Side-chain changes in a nanobody modelled against a DjlA domain protein

The target was a co-chaperone DjlA N-terminal domain-containing protein from Bacillota.

Target sequence: MFLSQLSEKEKNAFISLSVHVSNSNGIFAEEEKVMIQEYCKEMGIPFFDANNAISMDEVVDVFKASELQIKKIVLLETLGLVYSDGEFDSGEKSFINDYAKKIGLTDADVEKTTVAIKEYLDALKKVTEVIA

Starting nanobody, numbered sequentially along the chain: QVQLVESGGGLVQAGDSLTLSCAASGRGFSLYSMGWFRQHPGKEREFVASISSSGDSTYYADSVKGRFTISRDDVKNMVYLQMNSLKPEDTAVYYCAARRWVYLGGFLRRKTYWGQGTQVTVSS

Predicted starting complex, target first:
Amino acid sequence: MFLSQLSEKEKNAFISLSVHVSNSNGIFAEEEKVMIQEYCKEMGIPFFDANNAISMDEVVDVFKASELQIKKIVLLETLGLVYSDGEFDSGEKSFINDYAKKIGLTDADVEKTTVAIKEYLDALKKVTEVIA
Amino acid sequence: QVQLVESGGGLVQAGDSLTLSCAASGRGFSLYSMGWFRQHPGKEREFVASISSSGDSTYYADSVKGRFTISRDDVKNMVYLQMNSLKPEDTAVYYCAARRWVYLGGFLRRKTYWGQGTQVTVSS
Repeated sequence: MFLSQLSEKEKNAFISLSVHVSNSNGIFAEEEKVMIQEYCKEMGIPFFDANNAISMDEVVDVFKASELQIKKIVLLETLGLVYSDGEFDSGEKSFINDYAKKIGLTDADVEKTTVAIKEYLDALKKVTEVIA
Repeated sequence: QVQLVESGGGLVQAGDSLTLSCAASGRGFSLYSMGWFRQHPGKEREFVASISSSGDSTYYADSVKGRFTISRDDVKNMVYLQMNSLKPEDTAVYYCAARRWVYLGGFLRRKTYWGQGTQVTVSS
């Protein structure tokens, strides 16, 4: 939703992060290509090769230096990625929690962001159910 | 939109082989990545194996590498898990899963469809 606010460097780091999150507990390889295509579309990037994804250490270095709003946008988007039908995938959620600590987000920041995305996506599910 | 029904579970002895099947019905089977997960008593589901929608890429959990093989048949809309050299530790409910990405409400999300599960019990 808010990924267009990232700088070019931050956009590349975000796609790299999403690749690492998707790989944390087993990956569907074709699933990764589709994910990258959708993120490139939102961010206005013409192409991203998964083989050019930067390391998690490099991802942490980028977002550790980012403004707090950007850290929260990235957290919000990655939590949304691993949310399905009222639940977060526990392995991917644990990976995201570790990442958030490494970039300097507080437990309160993570909790508030987690509640917000859950409430939004649950409300979206209700809206889609009404018109079904 | 896809419905998944597993079969082929049962009681076997350690060292035996077993083939699980997953019949997919509904639209667009070829669009989904397919996988197998398992759930031990009192634990969360864990990843076992997956195969890409094209069939070109497969992935396995370390605990099953070299023993289990996933395959798909897009003509019959079937996914298979060949399980060789079974161990008591493989005892679990095995679930077939179908996944794809959905962009909705400004967020990209995975959509996962699950089967009902089939019990595999490996006695020593």

All structures and effects were computed rather than measured, with each effect judged by comparing predicted interfaces.

The first trial combined Arg99Gln and Gly106Arg in the binder's CDR3, and its predicted effect was negative relative to the starting design. Arg99 had rested against target Phe28 and Glu31, while Gly106 had formed a backbone hydrogen bond with target Met1. The variant could not be placed reliably on the target, so neither change could be singled out. The starting design remained the parent, the best design so far and the basis for the next trial.

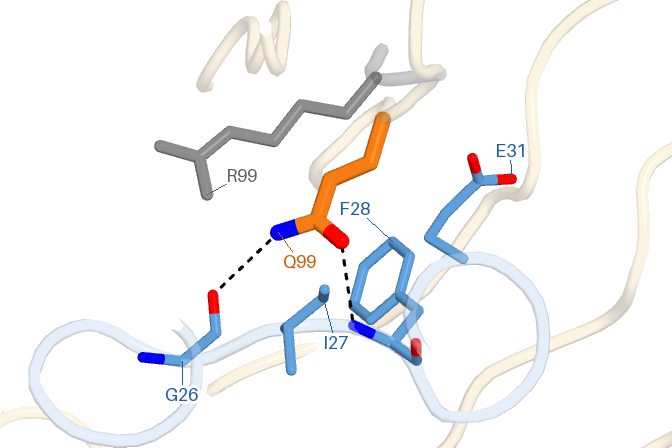
Arg99Gln is shown near target Phe28 and Glu31, with the old side chain gray, the new one orange and target residues blue. The close-ups each come from a single predicted structure, whose polar contacts are dashed; the text goes by what most predictions agree on, which may be fewer bonds.

Ile51Phe in CDR2, together with Leu108Tyr in CDR3, also had a negative predicted effect. Ile51 had made no consistent target contact, whereas Leu108 had lain against target Met35, Glu38 and Tyr39. A larger ring may have fitted poorly there or disturbed the nanobody at position 51, but no dependable model of the complex emerged. The parent was kept.

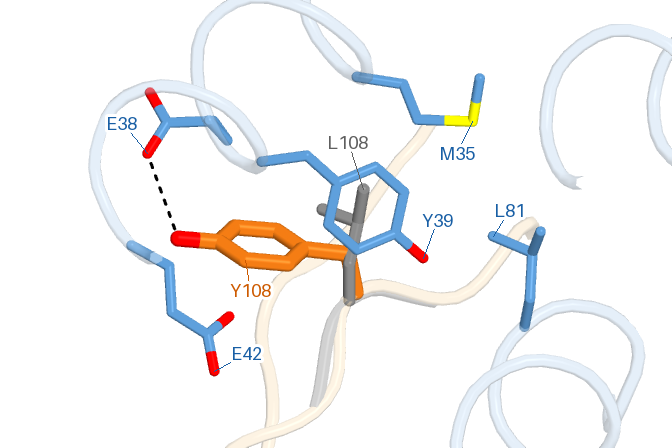
Leu108Tyr is shown with target Met35, Glu38 and Tyr39.

For the three CDR3 changes Trp101Val, Gly106Tyr and Arg109Val, the predicted effect was positive. Val101 retained the tryptophan's contacts with target Glu31 and Met35 but lost those with Val34 and Leu81, along with a hydrogen bond. Tyr106 supplied a ring where glycine had no side chain, meeting target Met1, Phe2 and Tyr120, and its backbone hydrogen bond went to Tyr120 instead of Met1. Val109 kept the contact with target Leu121 and added Tyr83. Better coverage of this largely nonpolar surface may have outweighed the losses, although the contributions could not be separated. This variant became the parent.

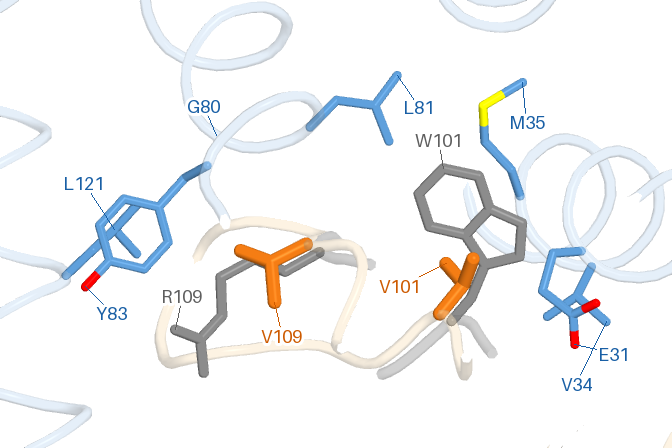
Trp101Val and Arg109Val are shown with target Glu31, Met35, Tyr83 and Leu121.

Leu104Asp in CDR3 was essentially neutral in its predicted effect and was not adopted. Both side chains touched target Leu121 and Leu124. Tolerance of a charge beside two leucines suggested that this position was partly exposed to solvent.

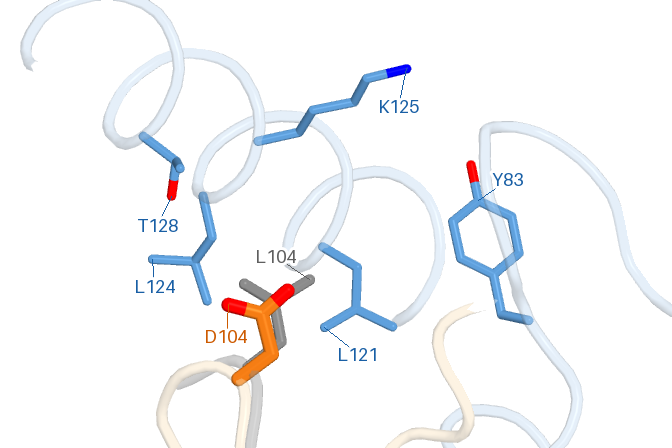
Leu104Asp is shown with target Leu121 and Leu124.

With Phe107Val in CDR3, the predicted effect was negative, and the parent stood. The phenylalanine had nestled among target Phe2, Leu76, Glu77, Ile117, Tyr120 and Leu121. Valine reached only Ile117, and the neighbouring binder residue Tyr106 lost packing as well. The smaller side chain probably left a mostly hydrophobic pocket underfilled.

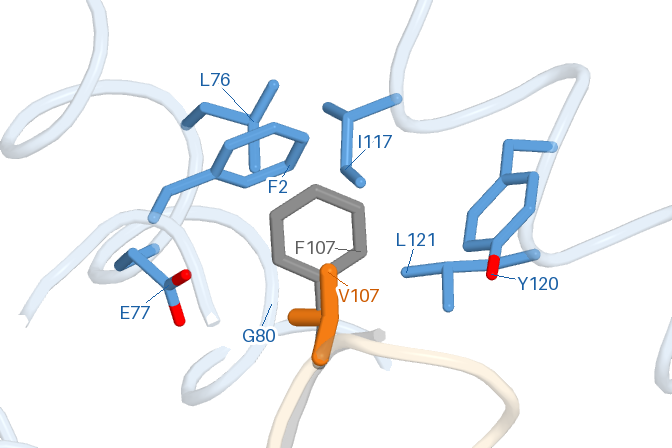
Phe107Val is shown with target Leu76, Ile117, Tyr120 and Leu121.

Met34Tyr in CDR1, Tyr59Phe in CDR2 and Gly105Leu in CDR3 together produced a strongly negative predicted effect and were discarded. Tyr59 had covered target Ile27 and Ala29. Met34 had only grazed target Phe28, as Gly105 had target Tyr120 and Leu124. Added bulk at 34 or 105 might have distorted the binder, but without a reliable pose the cause remained open.

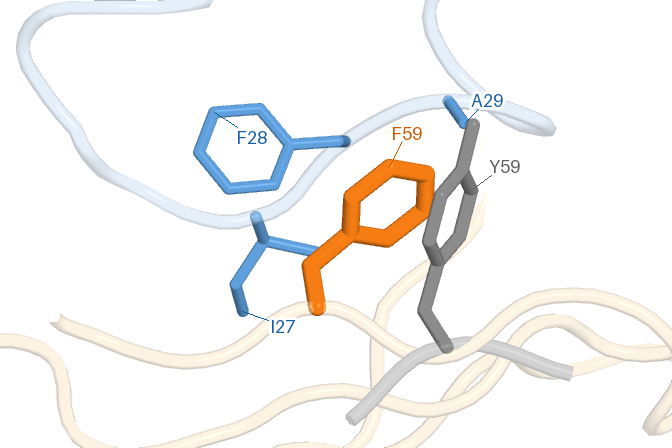
Tyr59Phe is shown with target Ile27, Phe28 and Ala29.

The predicted effect of Tyr59Trp with Arg99Trp was negative, leaving the parent in place. Trp59 touched target Ala29 and Glu30 in place of Ile27 and Ala29. Trp99 preserved the arginine's contacts with target Phe28 and Glu31 and added a hydrogen bond to Glu31. However, binder Ser33 lost contact with target Phe28, and binder Arg110 with target Leu81, suggesting that one or both bulky rings displaced nearby packing.

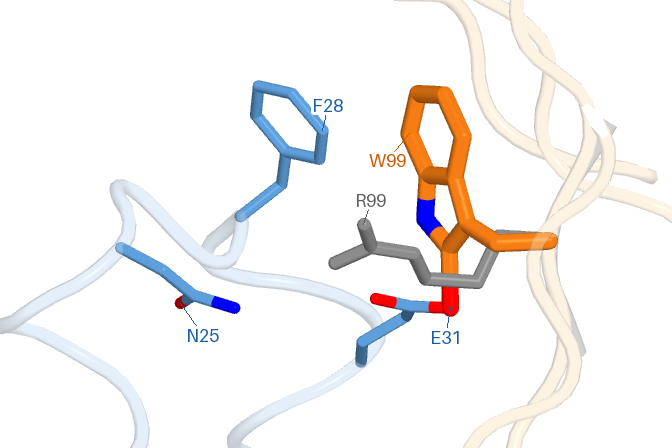
Arg99Trp is shown with target Asn25, Phe28 and Glu31.

Ser50Gly in CDR2 likewise gave a negative predicted effect and was dropped. Serine had touched target Phe28, whereas glycine made no lasting contact, and binder Ser33 again lost that ring. Even a small side chain appeared to help seat this target residue.

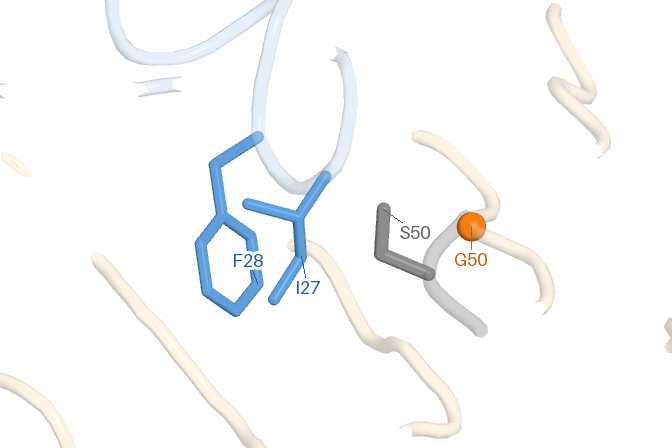
Ser50Gly is shown with target Ile27 and Phe28.

When Ala97Gly was paired with Phe107Tyr in CDR3, the predicted effect was negative, so neither was retained. Position 97 went from no regular contact to brushing target Phe28. Tyr107 kept the phenylalanine's partners except target Phe2, while binder Ser50 lost target Phe28 and binder Val101 lost target Met35. A hydroxyl may have been unwelcome in the hydrophobic pocket, but the glycine could equally have loosened the base of the loop.

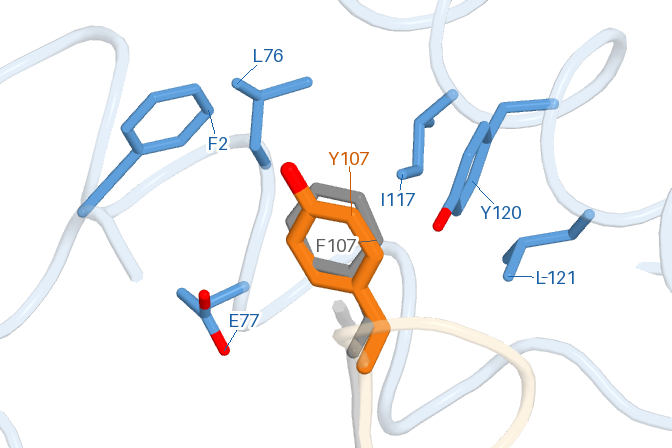
Phe107Tyr is shown with target Leu76, Glu77, Ile117 and Tyr120.

Tyr113Arg, near the end of CDR3, had a positive predicted effect and gave a new parent. Tyrosine had made no persistent contact, but arginine formed a salt bridge with target Asp85. A long, positively charged side chain plausibly suited this acidic loop residue. Binder Phe37 and Arg110 also gained contacts with target Asn25 and Ser22, respectively.

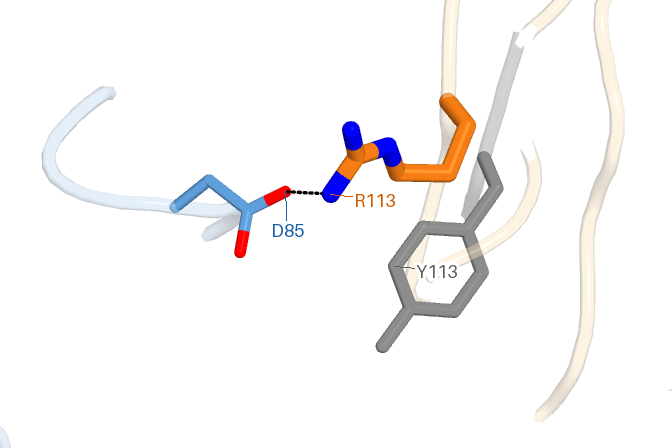
Tyr113Arg is shown with target Asp85.

Tyr106Ser was negative in its predicted effect and was set aside. In this parent, the tyrosine lay against target Phe2, Glu77 and Tyr120, hydrogen bonding to Glu77 and, through its backbone, to Tyr120. Serine touched only target Met1. This single change supported the value of the ring, which probably both covered surface and carried its hydroxyl within reach of the glutamate.

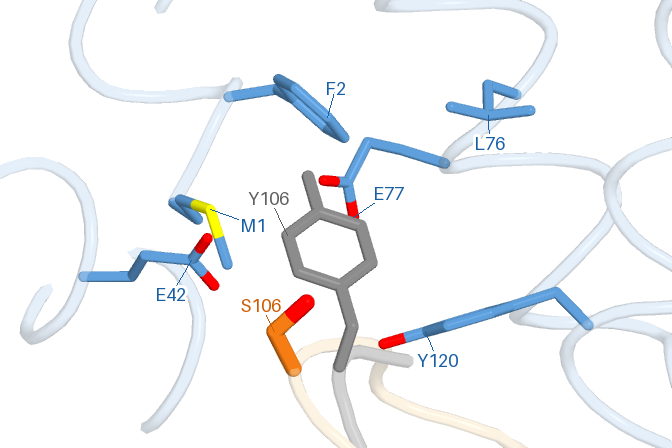
Tyr106Ser is shown with target Met1, Phe2, Glu77 and Tyr120.

Val109Arg, which restored the starting residue, had a strongly negative predicted effect and was rejected. Valine had made only slight contact with target Gly80, Leu81 and Tyr83, and the arginine variant yielded no trustworthy pose. Such light contacts did not explain the size of the loss, though a compact, uncharged residue may have suited the remodelled loop better.

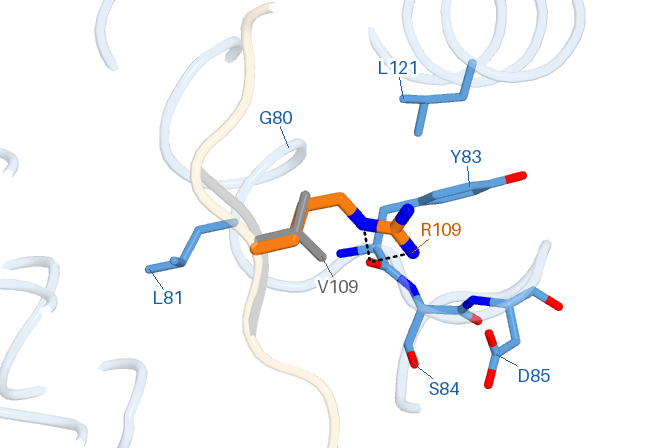
Val109Arg is shown with target Gly80, Leu81 and Tyr83.

Combining Val109Arg with Thr112Gln in CDR3 was also strongly negative in its predicted effect, and the parent was unchanged. Arginine skimmed the same target residues as valine, plus Ser84 and Asp85, without forming a salt bridge. Gln112 retained the threonine's backbone hydrogen bond to target Ser84. Binder Tyr106 lost its bond to target Tyr120, and binder Val101 lost target Val34, hinting at a shift across the loop.

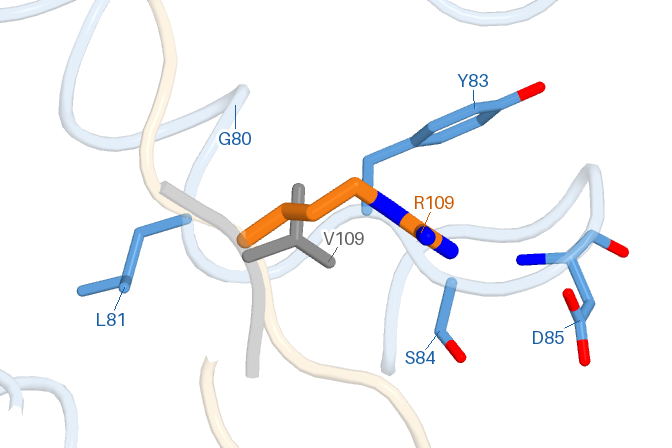
Val109Arg is shown with target Tyr83, Ser84 and Asp85.

A strongly negative predicted effect followed from Leu108Lys with Arg113Met, and both were abandoned. Lys108 kept the leucine's contacts with target Glu38 and Tyr39 and gained a salt bridge to Glu42, but lost Met35. Met113 could not preserve the salt bridge to target Asp85. The new charge pair apparently did not compensate for the lost packing, the lost bridge or both.

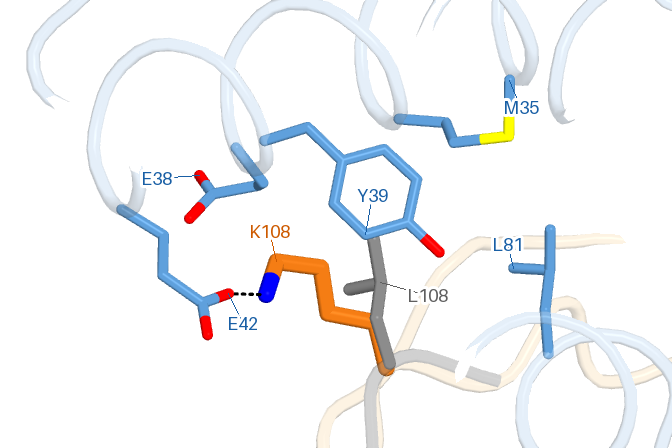
Leu108Lys is shown with target Met35, Glu38, Tyr39 and Glu42.

Tyr103Arg in CDR3 had little or no predicted effect and was not carried forward. Packing against target Glu38 gave way to salt bridges with Glu38 and Glu42. Exposed charges are already well solvated by water, which may explain why pairing them brought no clear gain.

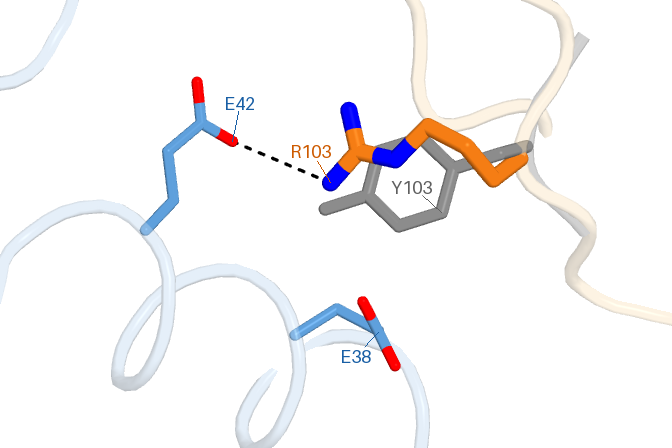
Tyr103Arg is shown with target Glu38 and Glu42.

For Arg110Tyr with Arg113His, both in CDR3, the predicted effect was positive, and the variant became the parent. Tyr110 kept the arginine's contacts with target Ser22 and Leu81, including the backbone hydrogen bond to Leu81. It gave up a salt bridge to target Glu92, but added packing against Glu31 and Met35 and a hydrogen bond to the Glu32 backbone. His113 made no stable contact, so the bridge to target Asp85 disappeared too. The ring's closer fit may have outweighed both lost bridges, although neither change was tested alone.

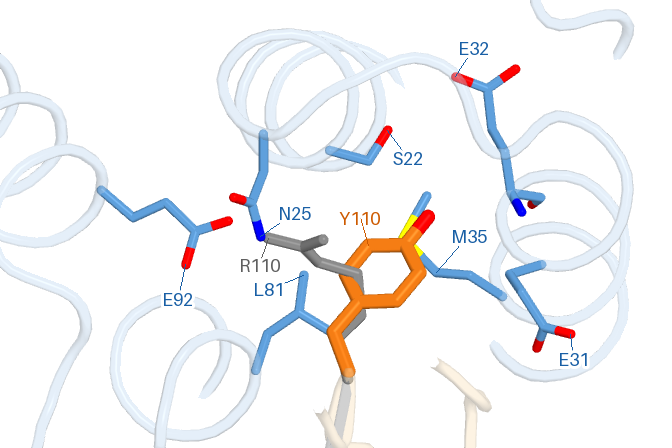
Arg110Tyr is shown with target Ser22, Glu31, Glu32, Met35 and Leu81.

Thr112Gln by itself had a negative predicted effect and was not kept. Its backbone hydrogen bond to target Ser84 survived, so the direct contact did not account for the result. Elsewhere, binder Phe47 lost target Phe28, and binder Arg99 exchanged a hydrogen bond to the target Asn25 backbone for a salt bridge with Glu92.

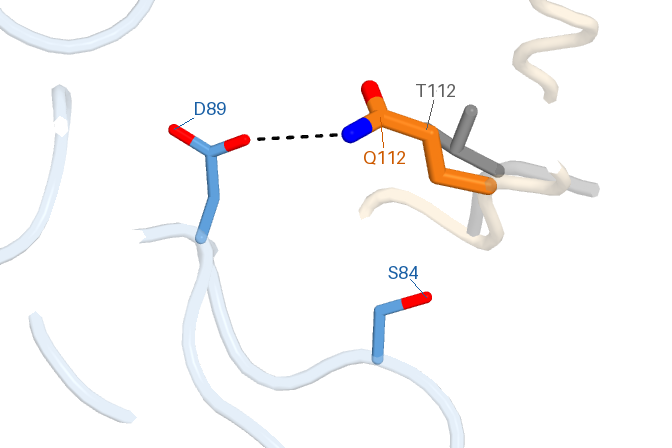
Thr112Gln is shown with target Ser84 and Asp89.

The best design overall carried Trp101Val, Gly106Tyr, Arg109Val, Arg110Tyr and Tyr113His. Its predicted improvement over the start was large, although confidence in the modelled interface was only moderate.

Final nanobody: QVQLVESGGGLVQAGDSLTLSCAASGRGFSLYSMGWFRQHPGKEREFVASISSSGDSTYYADSVKGRFTISRDDVKNMVYLQMNSLKPEDTAVYYCAARRVVYLGYFLVYKTHWGQGTQVTVSS

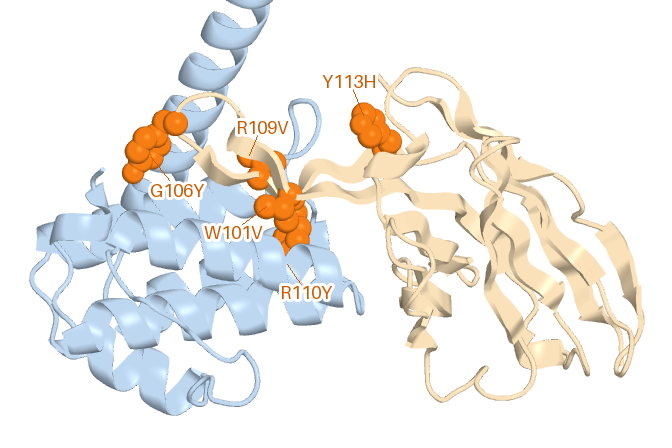
The final complex is shown with the target pale blue, the binder pale orange and the side chains that differ from the start as orange spheres.

The predictions favored a binder with aromatic and nonpolar side chains along CDR3. Phe107 filled the pocket around target Leu76, Ile117, Tyr120 and Leu121, and Tyr106 added packing and a hydrogen bond to target Glu77. Val101, Leu108 and Tyr110 gathered around target Met35, with compact valine preferred at 109 and threonine at 112. A second patch enclosed target Phe28 with binder Ser33, Phe37, Phe47, Ser50 and Arg99, while Tyr59 covered target Ile27 and Ala29. Binder positions 103 and 104 tolerated the charges tried. Arginine at 113 helped, but the best design did without it, and additional salt bridges were no guarantee of improvement. The changes to avoid were shrinking the side chains at 50, 106 or 107, returning arginine to 109 and placing glutamine at 112.